# Nanobody mutations at the interface with a Brochothrix DUF1462 protein

Target, a DUF1462 domain-containing protein from Brochothrix: MKKNVDFFVYGATILCPSCVNMPSSKDTEEWLRAAIGRKFPDQLFSVTYIDIYSPPEDDIHLNMAHQIIEEDLFYPVVVVDNEILTEGQPRLKKVYRYMEDNGYTPVSRKKENVI

Starting nanobody (VHH), numbered sequentially along the chain: QVQLVESGGGLVQAGGSLRLSCAASRSTSPIFLMGWYRQAPGKQRELVADIDFVGDTEYADSVKGRFTIARDNAKNTAYLQMNSLKPEDTAVYYCNAALNPSLTNLLWGQGTQVTVSS

The predicted pose of the binder on its target:
């Protein structure tokens, strides 16, 4: 039986002044949730956004947010099973590989044929 | 309002090259996916290539190895380098862009004719 995969996207709302037209960490969380849902339809999972400067008070999220700030990691940081999967803008291939390794069945990417 | 401005089409001999450009004017938000579709007379529109905001690409099998898509996020502009062109590449090429993270708010360009003569 596959386990439900729960991703956490840690980030902040502050963008660098030279990062014109870059998605926010929150936009990245929404994008990731939508991309996974299209690739693995009808299979339960979650993606949750955590602000590293206002994390939930549980120890797991507090410790991860502290680590990201203290080590100056590139957010957004994607975390699953309390381990960092990616830092910086996530690569979908790595996320999809993780899902497949956890028993999720992918579909072919829908071709964007628009009439 | 966001508009896609396309350029770079035209008439070319088989084996030649063209470079298409597509710029999203007046965008105040990120563009999450940009790409080209093409439609030849009497055929359905088909994906040629697309590229997301992190740089991951997808290509139709018929163009893989000959076409390269790239984007400049700072300019919200995508480029399609088309090499080793064949008569079957003749079509109207439409740029599109996704304006939201879920890729459901799509904008389309006016289309650019590419004609490859033998």

All structures and binding effects described here are computed predictions, not measurements.

## CDR3 and the target helix

The first variant changes P to R at position 101 in CDR3, where the proline rests against target D27, E30 and W31. Predicted affinity decreases sharply, and no reliable complex emerges. Although arginine could pair with the two acidic residues, this site probably needs proline's compact ring or its restraint on the loop.

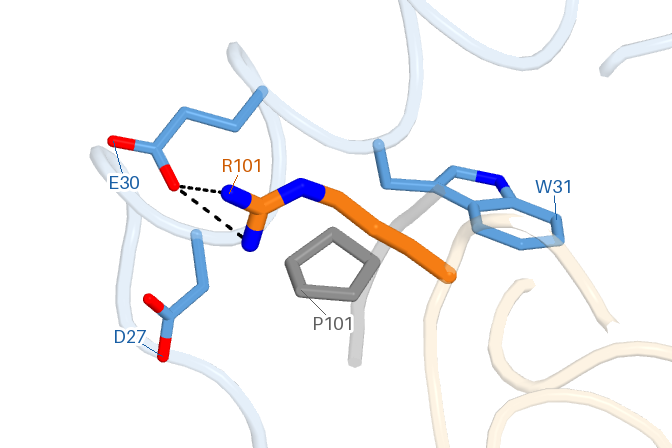
P to R at position 101 beside target D27, E30 and W31, with the old side chain gray, the new one orange and target residues blue. Dashes in these pictures mark polar contacts in a single prediction; some don't hold up in repeat predictions, and the text doesn't count them.

The next variant combines P to F at position 101 with L to E at position 103, replacing the proline at that helix and a leucine lying against target R38. It is far less likely to bind, by the model, and its placement is uncertain. Either the bulkier ring or the lost nonpolar contact could be responsible.

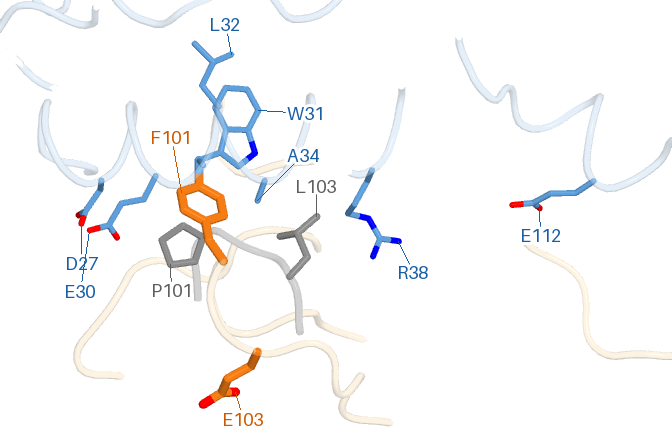
P to F at position 101 and L to E at position 103, near target D27, E30, W31 and R38.

## The CDR1 and CDR2 contacts

F to I at position 53 replaces a CDR2 ring that touches target P23, W31 and Q89. The mutation is predicted to weaken binding. Isoleucine keeps P23 and W31 but loses Q89, suggesting that it covers the patch less fully. New contacts from binder F32, V54 and D56 to target W31, P90 and R91, respectively, do not compensate.

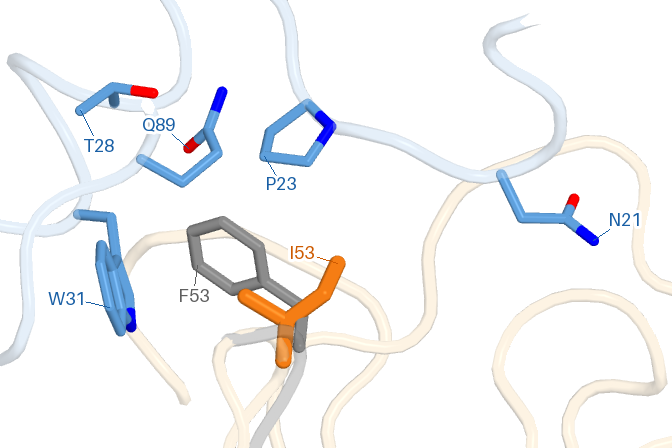
F to I at position 53, near target P23, W31 and Q89.

F to A at position 53 cuts the same ring back to a methyl group. This is computed to be unfavorable, with no dependable binding geometry. Alanine is presumably too small to span the patch.

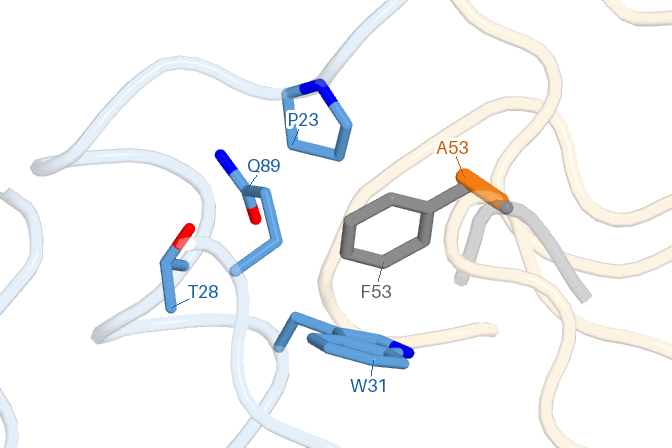
F to A at position 53, near target P23, W31 and Q89.

S to G at position 29 in CDR1 accompanies N to T at position 96 in CDR3. Neither original residue touches the target consistently. Predicted affinity is essentially unchanged, and the parent sequence stays. G29 grazes target N21, T96 forms no stable contact, and binder F32 reaches target W31. Both mutated sites appear peripheral.

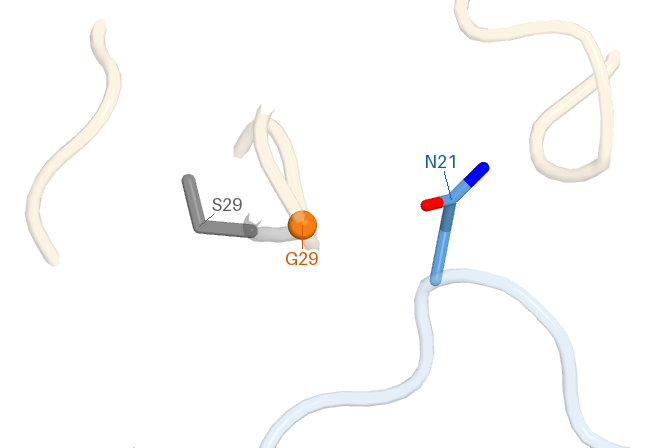
S to G at position 29, beside target N21.

P to G at position 30 is paired with S to D at position 102. The proline lies against target N21, M22 and P23, while the serine shares a backbone hydrogen bond with target R38. The pair is computed to be about neutral and is not retained. G30 only brushes its former partners, D102 brushes target A34 and R38, and binder F32 again reaches target W31. The original contacts may be modest contributors, or the changes may offset each other.

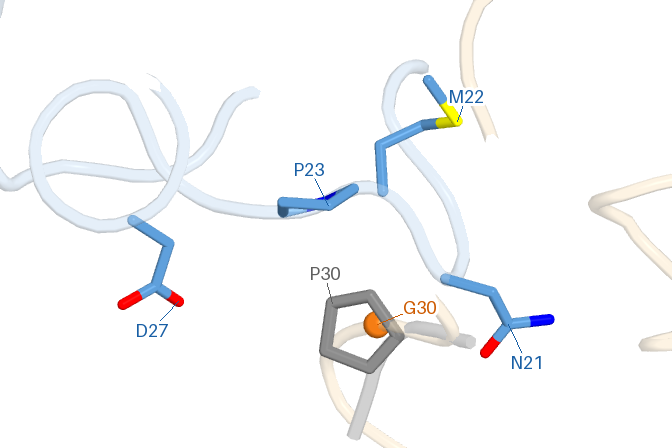
P to G at position 30, near target N21, M22, P23 and D27.

F to S at position 53 puts a small polar group in place of the ring touching target P23, W31 and Q89. This is predicted to diminish binding greatly, and the model cannot settle on a complex. Serine fares worse than alanine, plausibly because it both vacates the space and brings a hydroxyl to a largely nonpolar patch.

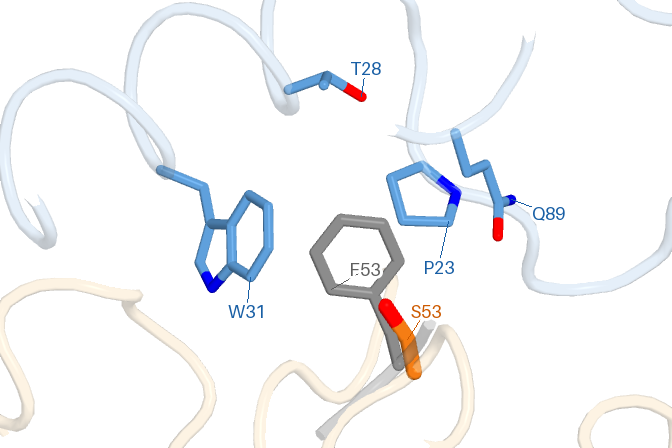
F to S at position 53, overlaid on the parent's pose near target P23, W31 and Q89.

S to F at position 29 comes with D to N at position 52. The serine has no consistent partner, and the CDR2 aspartate touches target W31. The pair is predicted to strengthen binding and enters the parent sequence. F29 lightly touches target N21, and N52 stays against W31. Binder F32 gains target W31, while binder P30 loses target N21. Removing a charge beside the tryptophan could help, but neither mutation is tested alone.

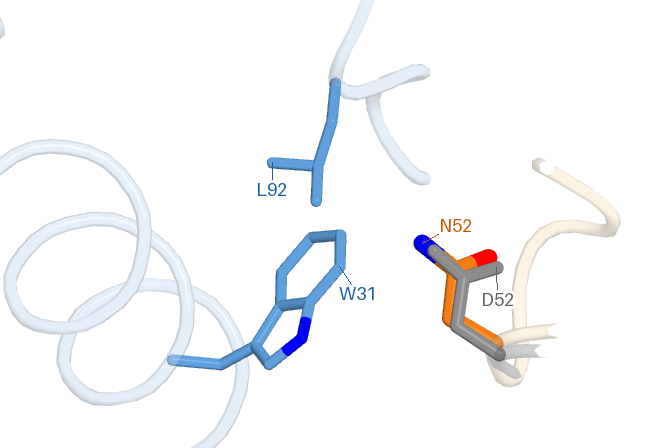
D to N at position 52, near target W31 and L92.

## The loops around target P23 and W31

F to Y at position 53 is combined with L to H at position 103, altering the contacts with target P23, W31 and Q89 and with target R38, respectively. Predicted affinity decreases greatly, and the nanobody has no well-defined position. Both mutations add polarity where nonpolar groups sat, so either could account for the loss.

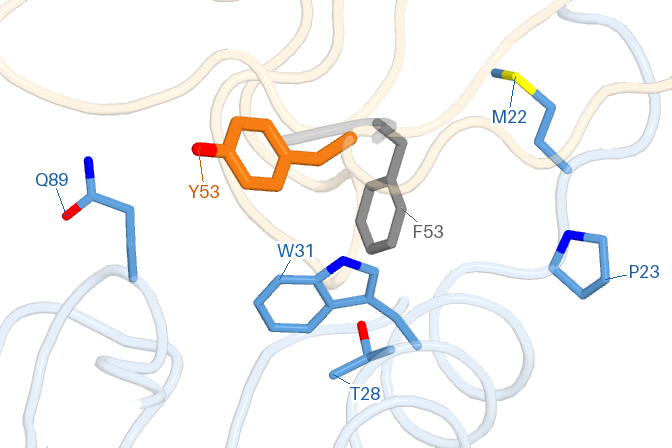
F to Y at position 53, near target M22, P23, W31 and Q89.

P to T at position 30 and P to H at position 101 replace prolines that touch target M22 and P23, and target D27, E30 and W31, respectively. The variant is much less likely to bind, by the model, and yields no trustworthy complex. Earlier results make position 101 the likelier cause, though threonine may contribute.

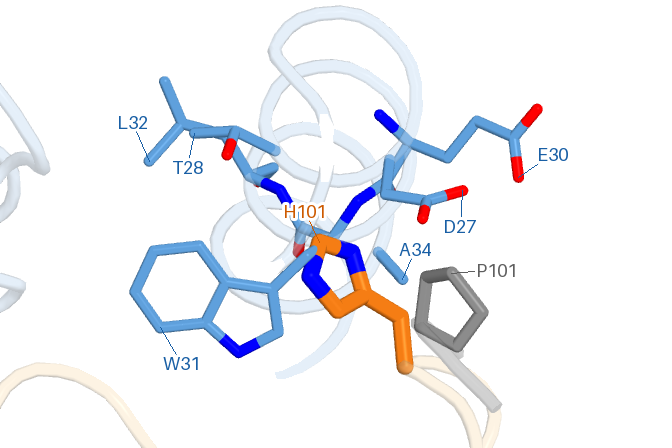
P to H at position 101, overlaid on the parent's pose near target D27, E30 and W31.

P to L at position 30 enlarges the side chain facing target M22 and P23. This is predicted to diminish binding. Leucine touches target N21 and P23, but binder framework residues N73 and A74 lose their backbone hydrogen bonds with N21, and binder F32 loses target D27. Gains elsewhere, including a salt bridge from binder E58 to target K39, do not make up for this. Since a glycine variant is tolerated, leucine's bulk may be displacing neighboring contacts.

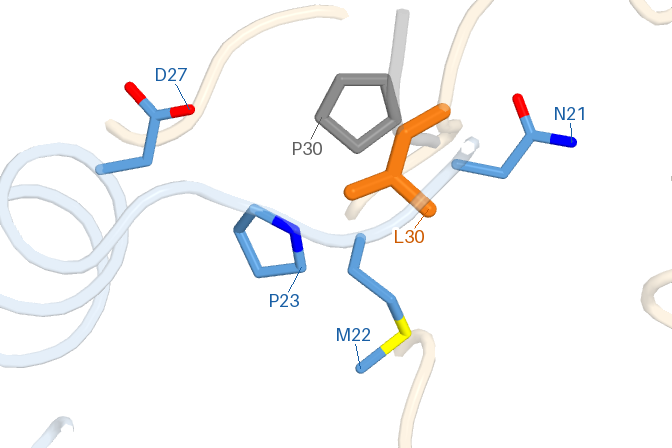
P to L at position 30, near target N21, M22, P23 and D27.

N to F at position 52 joins P to R at position 101, and both original residues touch target W31. The combination is computed to be strongly unfavorable, with no credible docking arrangement. R101 is already damaging alone, so the effect of F52 remains unknown.

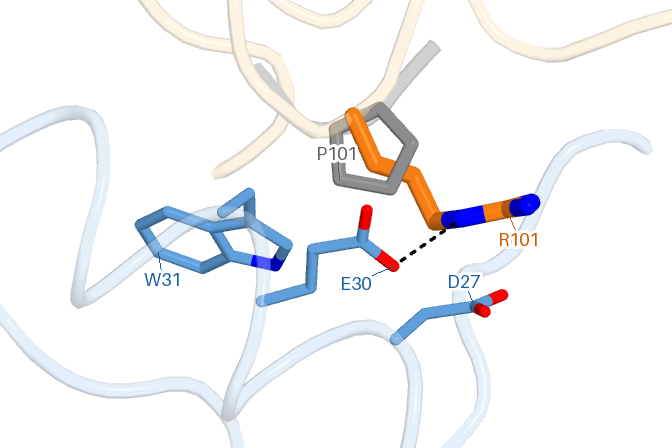
P to R at position 101, near target D27, E30 and W31.

F to Y at position 53 and P to R at position 101 alter the ring at target P23, W31 and Q89 and the proline at target D27, E30 and W31. Together they are predicted to weaken binding severely, leaving the complex unresolved. Again the arginine could suffice, so tyrosine cannot be judged separately.

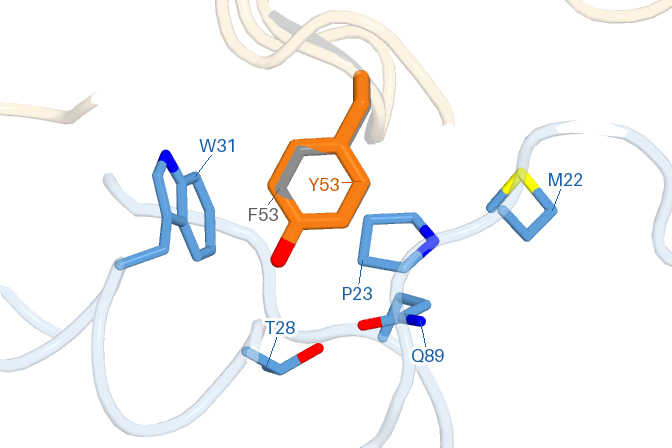
F to Y at position 53, overlaid on the parent's pose near target P23, W31 and Q89.

## The flanks of CDR3 and the CDR1 ring

N to D at position 105 adds a negative charge at a CDR3 site with no consistent target contact. The mutation is predicted to boost binding and joins the parent sequence. D105 also lacks a stable partner, so direct contacts do not explain the gain. Loop conformation or longer-range electrostatics may be involved.

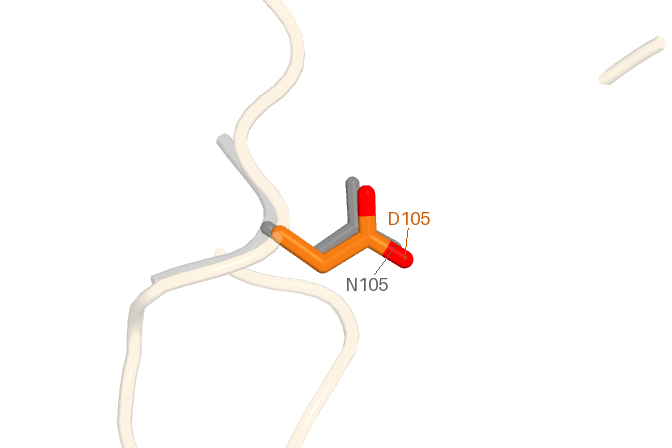
N to D at position 105, with no target residue near enough to draw.

A to P at position 98 replaces another CDR3 residue without a regular target partner. Predicted affinity decreases steeply. P98 forms no lasting contact, but the nanobody shifts: its F53 and V54 lose target W31, and its N73 loses target M22. Binder F32 and F53 pick up target T28 and M22, respectively. Proline probably distorts the loop backbone and disturbs the wider fit.

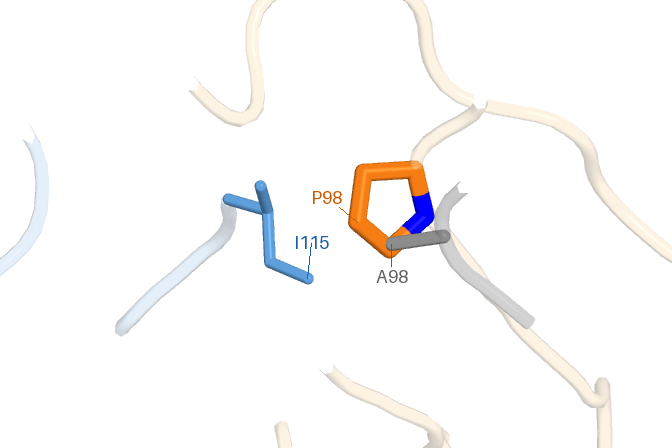
A to P at position 98, near target I115.

F to H at position 32 is paired with N to I at position 96. The CDR1 phenylalanine contacts target P23, D27 and W31, whereas the asparagine only skims target I115. This variant is far less likely to bind, by the model, and has no convincing bound arrangement. A smaller, more polar ring at position 32 is a plausible cause, but I96 cannot be excluded.

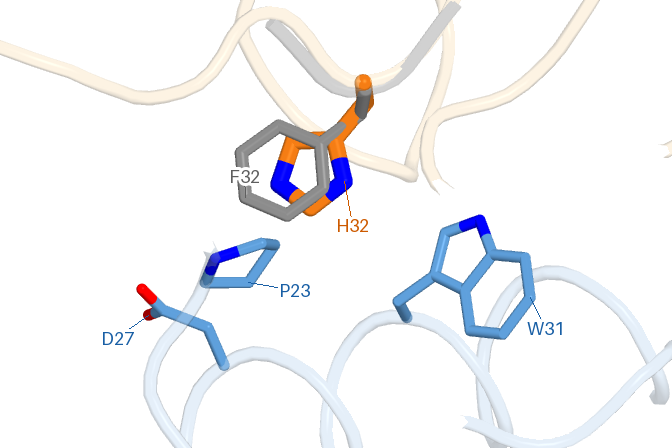
F to H at position 32, overlaid on the parent's pose near target P23, D27 and W31.

## What the target favors

The best design carries S to F at position 29, D to N at position 52 and N to D at position 105. Its predicted affinity is far above that of the starting nanobody, and its interface is modelled with moderate confidence.

Final sequence: QVQLVESGGGLVQAGGSLRLSCAASRSTFPIFLMGWYRQAPGKQRELVADINFVGDTEYADSVKGRFTIARDNAKNTAYLQMNSLKPEDTAVYYCNAALNPSLTDLLWGQGTQVTVSS

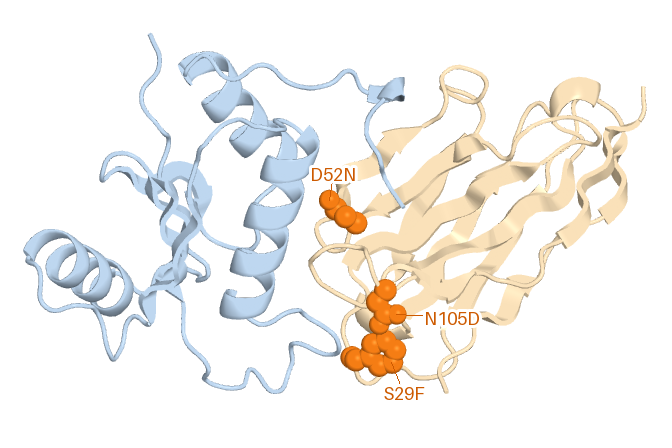
The final complex, with the target pale blue, the binder pale orange and side chains that differ from the start as orange spheres.

The predictions favor a nonpolar cluster around target W31, formed by binder F32, F53, V54 and P101, with both phenylalanines also reaching target P23. The evidence is clearest for a large aromatic side chain at position 53 and a compact proline at position 101. Support for F32, and for nonpolar L103 against target R38, comes from paired mutations.

Around this cluster, binder F29, N73 and A74 make backbone hydrogen bonds with target N21, and binder S102 makes one with target R38. The final model also shows a salt bridge from binder D56 to target R91, and binder L33 and L106 against target I115. Binder E58 and K64 sit near like charges, target E112 and R109, but neither binder position is tested.

The predictions favor keeping F29 with neutral N52, and an acidic residue at position 105. They argue against smaller or polar replacements for F53, arginine and probably other bulky residues at position 101, leucine at position 30, and proline at position 98.